Engineer: The target is prephenate dehydrogenase (TYR1) from Saccharomyces cerevisiae: KVIGIIGLGDMGLLYANKFTDAGWGVICCDREEYYDELKEKYASAKFELVKNGHLVSRQSDYIIYSVEASNISKIVATYGPSSKVGTIVGGQTSCKLPEIEAFEKYLPKDCDIITVHSLHGPKVNTEGQPLVIINHRSQYPESFEFVNSVMACLKSKQVYLTYEEHDKITADTQAVTHAAFLSMGSAWAKIKIYPWTLGVNKWYGGLENVKVNISLRIYSNKWHVYAGLAITNPSAHQQILQYATSATELFSLMIDNKEQELTDRLLKAKQFVFGKHTGLLLLD

The starting binder is a nanobody: EVQLLESGGGEVQPGGSLRLSCAASGFTFSSYEIHWYRQAPGKQREWVSVITDGGDTNYASSVKGRFTISRDNAKNTLYLQMSSLRAEDTAVYYCAKDTGHGWRLYSEDYWGQGTLVTVKP

Folding the sequences together gives this model.
Amino acid sequence: KVIGIIGLGDMGLLYANKFTDAGWGVICCDREEYYDELKEKYASAKFELVKNGHLVSRQSDYIIYSVEASNISKIVATYGPSSKVGTIVGGQTSCKLPEIEAFEKYLPKDCDIITVHSLHGPKVNTEGQPLVIINHRSQYPESFEFVNSVMACLKSKQVYLTYEEHDKITADTQAVTHAAFLSMGSAWAKIKIYPWTLGVNKWYGGLENVKVNISLRIYSNKWHVYAGLAITNPSAHQQILQYATSATELFSLMIDNKEQELTDRLLKAKQFVFGKHTGLLLLD
Amino acid sequence: EVQLLESGGGEVQPGGSLRLSCAASGFTFSSYEIHWYRQAPGKQREWVSVITDGGDTNYASSVKGRFTISRDNAKNTLYLQMSSLRAEDTAVYYCAKDTGHGWRLYSEDYWGQGTLVTVKP
């Protein structure tokens, strides 16, 4: 069995190296115009570099599109039709709806669709990190088992979701929290309030130090991280709108001196949070 | 913010040697592969060499055996030792972070401002 990887950014390279270290045959490509350069650059790699995604698709039994969500439709349209009968195909994007739509639109109908999302960066040890596996379409009963056997080498904590569940959970837990901290920083900039003047390592303990550090970490990311978390995920749009609406409602209660109503609303939110008894994650 | 600052360029006679440096800041230098590229006047950018986070090196065929890439992770500095220089090596030399040329997932290309190397006849 041959694993194909289309895209050799950080995550594609991580997967290619993990799979070859585990003994899998891996064929990779990136943009054709850089083939000669990349062939020299990765001459010592254990994976095989080929010229384009047609060559990957025609030779692979499992294809991973390791490309940004904004590019995945175009790339799948180009290379998806070259897939072999019964090939398993998936992506690595943080918003699954666009890749699922691309796979359904452009892949041969006899391809299976099983996709993944590593919930960690490429420079982190994969062991113990969450790995979402989405079995969207399995016409061949052994396809899901095969993907699980390939992913085992990451030693990640595997989590099985539908793409709808994934996108909703991601919107609820990642996109909204990023939007909230970005909005807080935007408000600070607009009204010229700088909450702290000190750099890294000048803060100690306390919840405020944690909140400031989270804000700084989020603002140090590049714009395409936010695109994957928010712009391309319709579920994120709904949740971010609800966040903004809730913030405006609380503000209205404050301006209108509705102390009891404000308190009641905050207590209902508290009851929901603790009444679920979902495991609370302590901040490190 | 990611910053890459090249130095060490200058004029040299054919057959001579130069050592380029690239000072890096704004990221965890030891975790990333770092590249050298060059661009001669009127020509497209050309990849020269890479050193991985694990210390593995690769070179373009045009410079193999004459150039040596190295890194000092304690000083966040990349080096290119150039020997047996030829007129064809005249170019602006750039260091670059994470130039995978891919459809991206998490890689972004950052380039320095460059340092000029001139090999005089």
């Amino acid at each position: 069995k041959v694993i194909g990887i289309i895209g050799l950014g950080d995550m594609g390279l991580l997967y290619a190296n993990k799979f070859t270290d585990a003994g899998w045959g891996v064929i990779c490509c990136d943009r054709e115009e850089y083939y000669d350069e990349l062939k020299e650059k990765y001459a010592s790699a254990k994976f095989e570099l080929v010229k384009n995604g047609h060559l990957v698709s025609r030779q692979s039994d499992y294809i991973i599109y390791s490309v940004e969500a904004s590019n995945i439709s175009k790339i799948v349209a180009t290379y998806g039709p070259s897939s072999k009968v019964g090939t398993i195909v998936g992506g690595q994007t943080s918003c699954k709806l666009p890749e699922i739509e691309a796979f359904e639109k452009y892949l041969p109908k006899d391809c299976d669709i099983i996709t993944v999302h590593s919930l960690h960066g490429p420079k982190v040890n994969t062991e113990g990190q969450p790995l979402v596996i989405i079995n969207h379409r399995s016409q061949y009963p052994e396809s899901f088992e095969f993907v699980n056997s390939v992913m085992a080498c990451l030693k990640s904590k595997q989590v099985y979701l539908t793409y709808e569940e994934h996108d909703k959970i991601t919107a609820d837990t990642q996109a909204v929290t990023h939007a909230a901290f970005l909005s807080m920083g935007s408000a600070w900039a607009k009204i010229k309030i700088y909450p702290w003047t000190l750099g890294v390592n000048k803060w100690y303990g306390g919840l405020e130090n944690v909140k400031v550090n989270i804000s700084l970490r989020i603002y140090s990311n590049k714009w395409h991280v936010y695109a994957g978390l928010a712009i391309t995920n319709p579920s994120a749009h709904q949740q971010i709108l609800q966040y903004a609406t809730s913030a405006t409602e609380l503000f209205s209660l404050m301006i209108d001196n509705k102390e009891q109503e404000l308190t009641d609303r905050l207590l209902k939110a508290k009851q929901f949070v603790f009444g679920k008894h979902t495991g609370l994650l302590l901040l490190d | 913010e990611v910053q890459l600052l090249e130095s060490g360029g200058g004029e040299v006679q054919p057959g001579g040697s130069l050592r380029l440096s690239c000072a890096a800041s704004g990221f965890t230098f030891s975790s990333y592969e770092i590249h050298w590229y060059r661009q001669a006047p009127g020509k497209q950018r050309e990849w020269v060499s890479v050193i991985t986070d694990g210390g593995d090196t690769n070179y373009a065929s045009s410079v193999k055996g004459r150039f040596t890439i190295s890194r000092d992770n304690a000083k966040n500095t990349l080096y290119l030792q150039m020997s047996s220089l030829r007129a064809e090596d005249t170019a602006v030399y750039y260091c670059a972070k994470d130039t995978g040329h891919g459809w991206r997932l998490y890689s972004e290309d950052y380039w320095g401002q460059g340092t000029l190397v001139t090999v005089k006849p």

How does it sit on the target?

Analyst: The model cannot place it with confidence. All structures and binding outcomes here are computed predictions, and none comes from an assay. Residues are numbered sequentially along each chain, not by an antibody scheme.

Engineer: The first round is H35K + H101W, in CDR1 and CDR3. What happens?

Analyst: The pair makes a poorer predicted binder, so the starting design stays. One histidine becomes a positively charged lysine and the other a bulky tryptophan. Neither design has a reliable pose, so contacts cannot explain the drop.

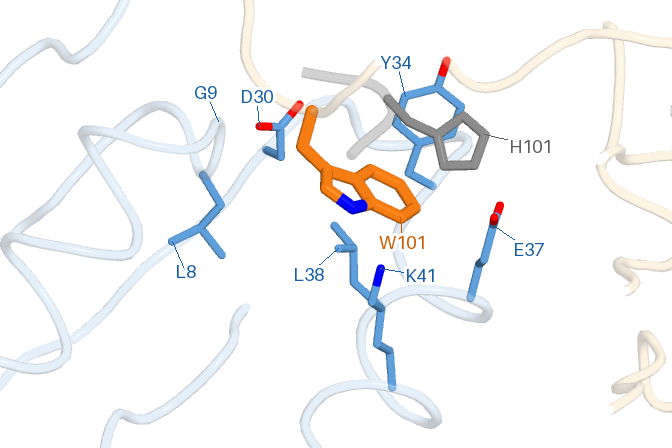
H101W near target Tyr34, Glu37 and Leu38, with the old side chain gray, the new one orange and the target's residues blue. Each close-up shows one of several predicted models, with close polar atoms joined by dashes; a bond that most other predictions lack is treated as absent in the text.

Engineer: What about H101S + Y106F, both in CDR3?

Analyst: That is inferior by the score, and neither swap is kept. Position 101 trades its ring for a small polar group, while position 106 loses its hydroxyl. The placement remains uncertain, leaving no structural explanation.

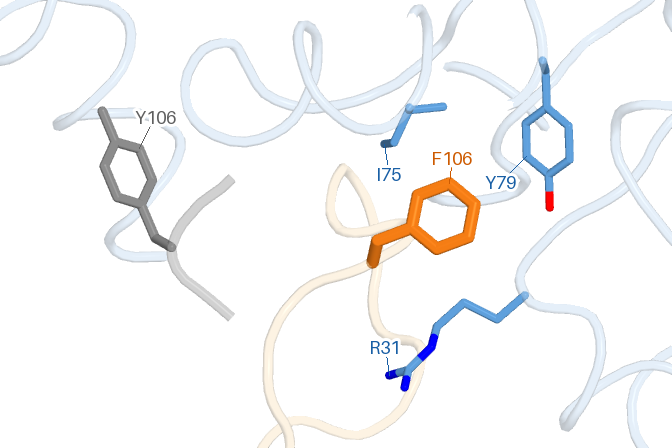
Y106F near target Arg31, Ile75 and Tyr79, with the old binder laid onto the new pose.

Engineer: And D53E in CDR2 with H101Y in CDR3?

Analyst: D53E + H101Y is more likely to bind, by the model, and becomes the best design so far. There is now a defined pose. Binder Glu53 forms a salt bridge with target Lys123, while binder Tyr101 rests against target Tyr34, Glu37 and Leu38 and hydrogen-bonds to Glu37. Glutamate's extra reach may help, as may a ring with a hydroxyl against that partly polar helix, but the credit cannot be divided.

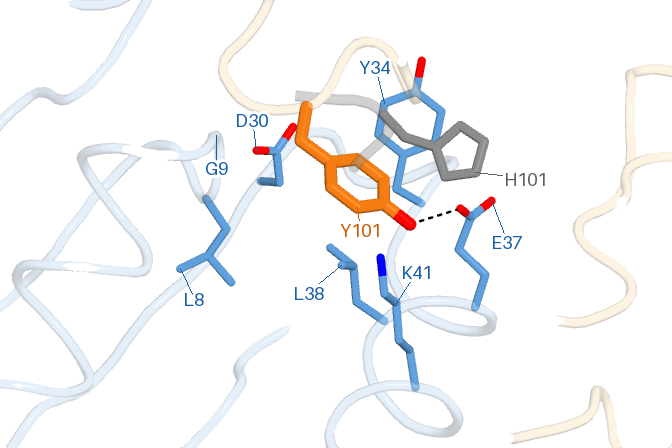
H101Y near target Tyr34, Glu37, Leu38 and Lys41.

Engineer: From there, what does E53D + G100A do?

Analyst: The modelled interaction gets much weaker, and the pair is dropped. Binder Glu53 had its salt bridge to target Lys123, and Gly100 in CDR3 grazed target Arg31 and Tyr34. With a shorter acid and an added methyl group, no dependable pose remains. This round alone cannot say which swap is responsible.

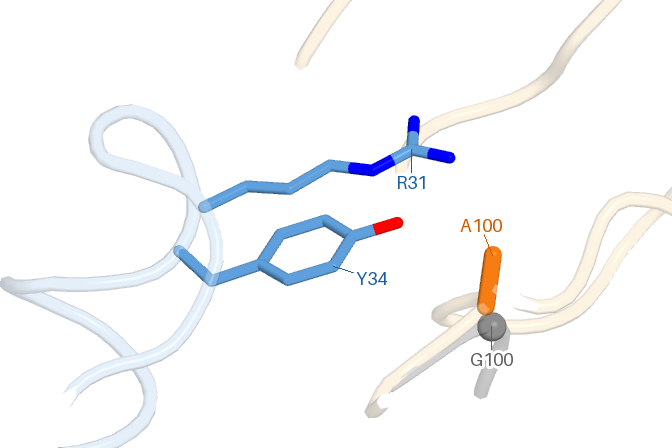
G100A beside target Arg31 and Tyr34.

Engineer: How does V50S, in CDR2, compare?

Analyst: It is about level by the score, so Val50 stays. Valine lies against target Lys41, which the smaller serine hardly reaches, and binder Trp47 and Asn58 also lose their contacts with that lysine. Meanwhile, binder Asp98 and Arg104 gain salt bridges to target Lys222 and Glu68 respectively, and binder Leu105 gains a backbone hydrogen bond to Lys222. The gains and losses may cancel.

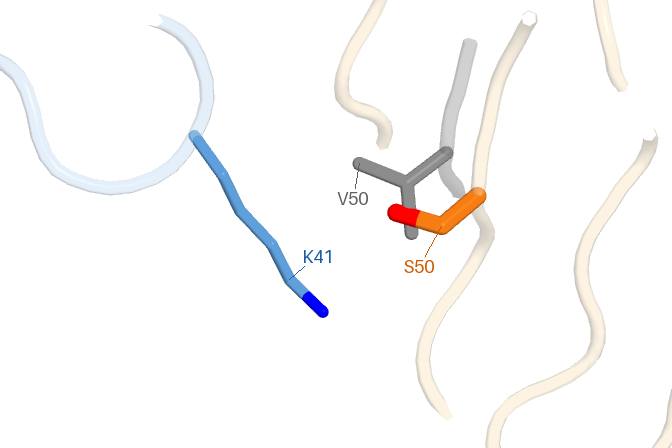
V50S beside target Lys41.

Engineer: What about G100A alone, with Glu53 in place?

Analyst: It is a far poorer predicted binder, and glycine is retained. The light contact with target Arg31 and Tyr34 again gives way to an uncertain pose, so this swap is damaging by itself. Perhaps there is no room for a methyl group, or CDR3 needs a backbone shape that only glycine adopts easily.

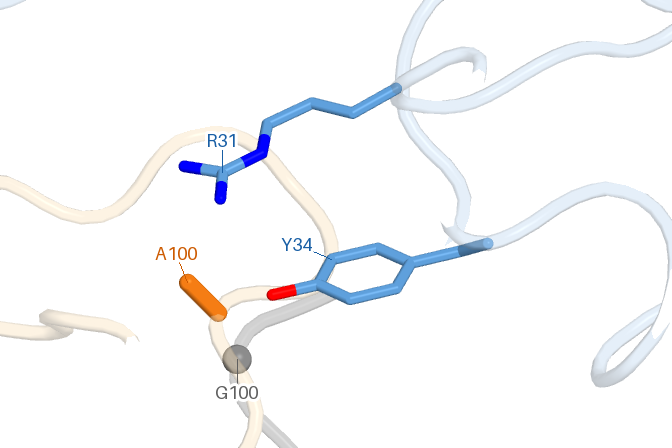
G100A with target Arg31 and Tyr34 nearby.

Engineer: Back in CDR2, how does V50T fare?

Analyst: It is superior by the score and joins Glu53 and Tyr101 in the best design so far. Threonine sits against target Lys41 just as valine does, so the contacts do not explain the gain. Possibly a branched shape and a hydroxyl together suit the lysine's neighborhood, whereas valine and serine each offer only one.

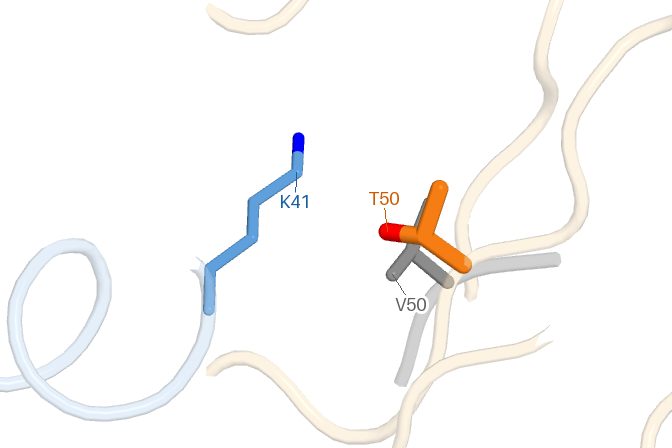
V50T beside target Lys41.

Engineer: What comes of W103M, in CDR3?

Analyst: The design is far less likely to bind, by the model, so Trp103 stays. The tryptophan nestles among target Ile6, Gly7, Asp30, Arg31, Val67, Asn71, Ile75 and Tyr79, and its backbone hydrogen-bonds to Asn71. With methionine, the binder has no trustworthy placement. A slim, flexible chain probably cannot fill this pocket as a broad, rigid ring does.

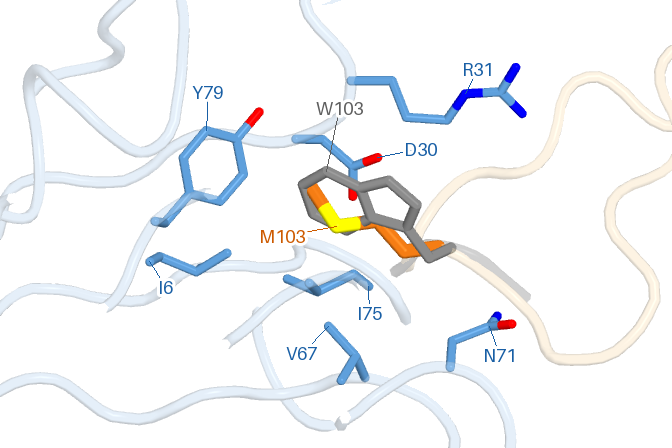
W103M among target Ile6, Arg31, Val67, Ile75 and Tyr79.

Engineer: And G102N, one residue earlier?

Analyst: That is far inferior by the score and is discarded. The backbone of binder Gly102 hydrogen-bonds to target Asp30 and to the backbone of target Glu68, whereas asparagine leaves the pose unresolved. The loop seems to approach too closely here to accommodate a side chain.

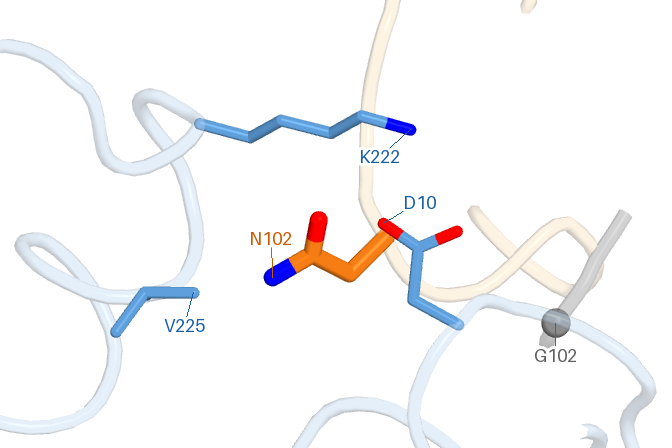
G102N near target Asp10, Lys222 and Val225, with the old binder laid onto the new pose.

Engineer: What does E53L do in CDR2?

Analyst: The modelled interaction gets far weaker, and Glu53 remains. In the best design so far, the glutamate only brushes target Lys123, while leucine packs against it. Binder Tyr37, Trp47 and Asn58 lose contacts with target Glu37, Glu40 and Lys41 respectively, although others appear, including a hydrogen bond from binder Thr50 to Lys41. A negative charge near Lys123 may matter more than packing, even without a close salt bridge.

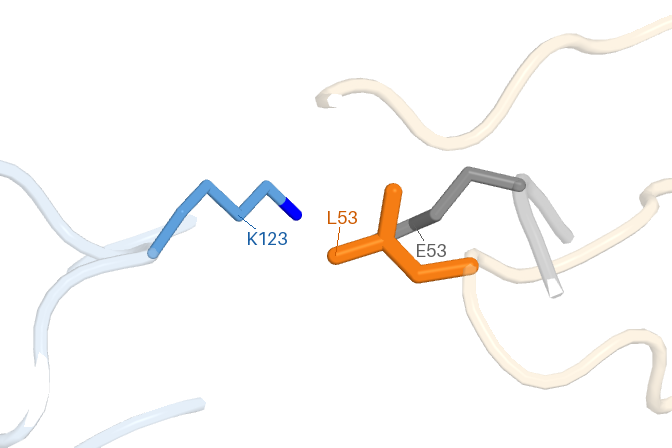
E53L beside target Lys123.

Engineer: How about L105N, in CDR3?

Analyst: It is a far better predicted binder and becomes the best design so far. Leucine only skims target Glu68, Ser70 and Asn71, whereas asparagine hydrogen-bonds to Ser70 and Asn71. Elsewhere, binder Asp109 gains contact with target Lys222, while some packing against target Glu37 and a hydrogen bond to target Tyr34 are lost. The likely reason for the gain is that an amide gives this polar patch partners that a hydrocarbon cannot.

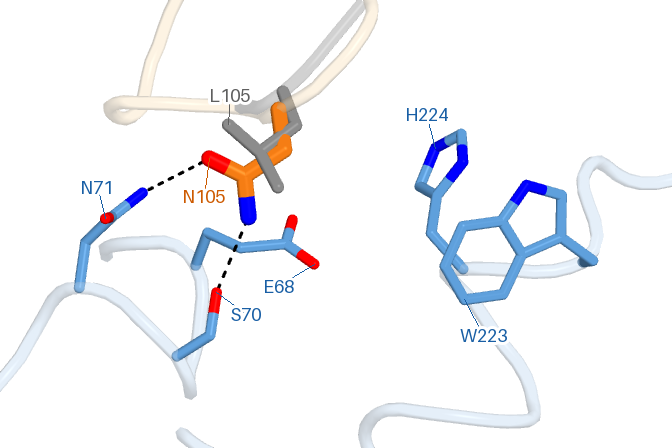
L105N near target Glu68, Ser70 and Asn71.

Engineer: With that in place, what does the neighboring R104E do?

Analyst: Binding is less likely, by the model, so Arg104 is kept. Arginine lightly touches target Glu68, while glutamate instead makes a backbone hydrogen bond to target Arg31. Binder Tyr32 gains contacts with target Ser220 and Lys222, but binder Asp109 and Tyr110 both leave Lys222. Putting an acid near Glu68 may cause repulsion and unsettle the loop.

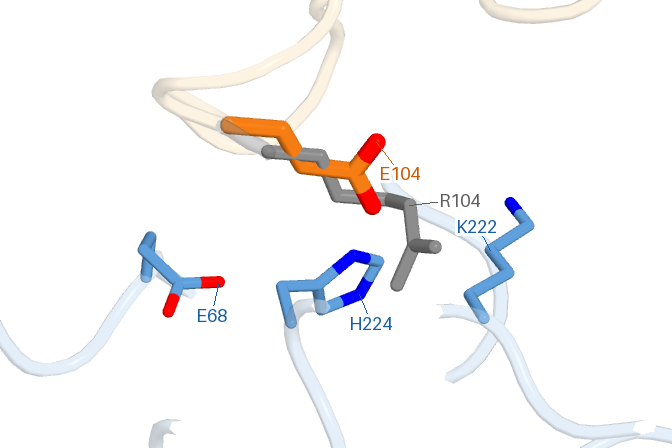
R104E near target Glu68, Lys222 and His224.

Engineer: What happens with G102S in the same loop?

Analyst: The result is a much poorer predicted binder, and glycine stays. Serine touches target Gly7 and hydrogen-bonds to the backbone of target Ser66, but glycine's bonds to Asp30 and Glu68 are gone. The pose shifts, and despite some new contacts, binder Arg45 loses its salt bridge to target Glu37, and binder Arg45 and Tyr101 both leave target Tyr34. Together with asparagine, this suggests that even a small side chain is too much here.

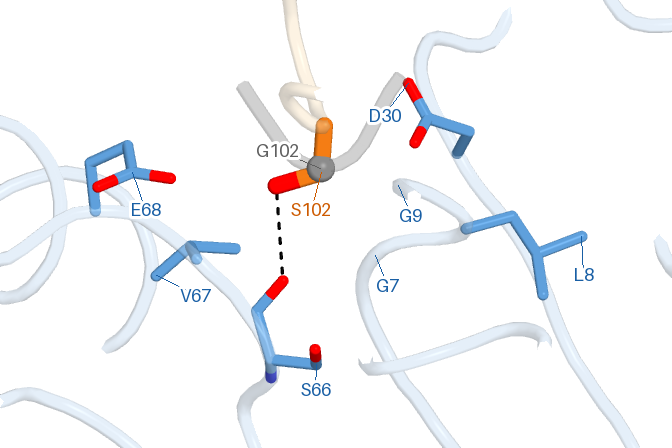
G102S among target Gly7, Asp30, Ser66 and Glu68.

Engineer: And G26S + E53W, in CDR1 and CDR2?

Analyst: The modelled interaction gets weaker, and neither swap is carried forward. Binder Gly26 grazed target Ser220, whereas serine has no consistent contact. Trp53 lies against target Lys123, which glutamate only brushed. Binder Thr28 and Tyr32 gain contacts around target Ser220, but CDR3 loses packing against target Lys222 and His224. Losing the acid at position 53 could contribute, as with leucine, though the two swaps are not separated.

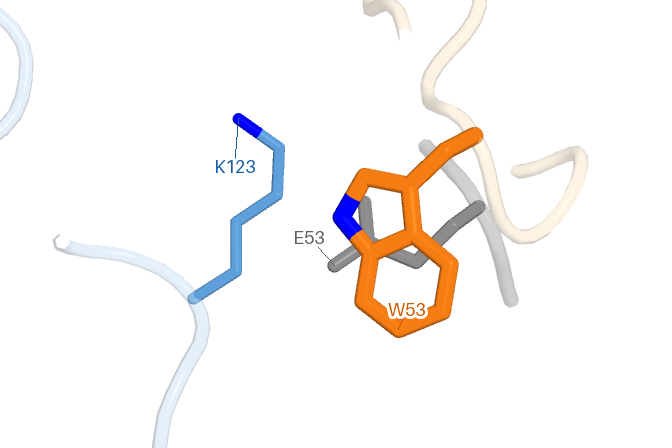
E53W beside target Lys123.

Engineer: Which design ranks highest overall?

Analyst: It carries V50T + D53E + H101Y + L105N: EVQLLESGGGEVQPGGSLRLSCAASGFTFSSYEIHWYRQAPGKQREWVSTITEGGDTNYASSVKGRFTISRDNAKNTLYLQMSSLRAEDTAVYYCAKDTGYGWRNYSEDYWGQGTLVTVKP

It is a far better predicted binder than the start, and its interface is modelled with confidence.

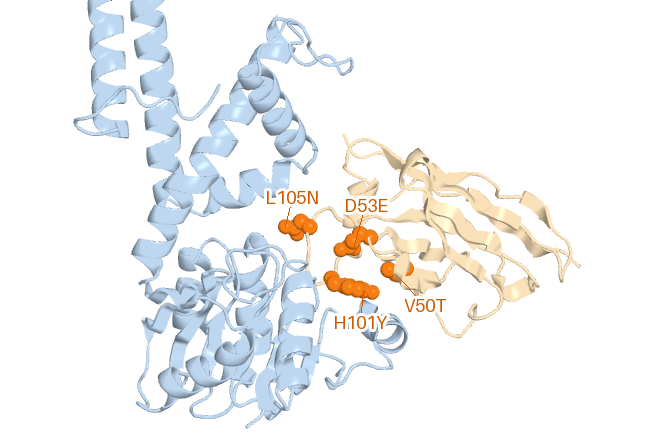
The whole final complex, with the target pale blue, the binder pale orange and the side chains that differ from the start as orange spheres.

Engineer: So what does this target want from a binder?

Analyst: The predictions favor an interface centered on CDR3. That means a large aromatic at binder position 103 for the pocket lined by target Ile6, Val67, Ile75 and Tyr79, and an amide at 105 for target Ser70 and Asn71. Tyrosine at 101 fits the helix around target Glu37, though its benefit is never isolated. In CDR2, they favor threonine at 50 beside target Lys41 and glutamate at 53 near target Lys123.

Around that core, binder Glu33 forms a salt bridge with target Lys123. Binder Tyr37, Arg45, Trp47, Asn58 and Ser61 hold the target stretch from Tyr34 to Lys41, and binder Tyr106, Asp109 and Tyr110 meet target Lys222 and His224.

The predictions disfavor adding side chains at binder Gly100 or Gly102, replacing the ring at 103 with a slim chain, reversing the charge at 104, and exchanging the acid at 53 for a hydrophobic group.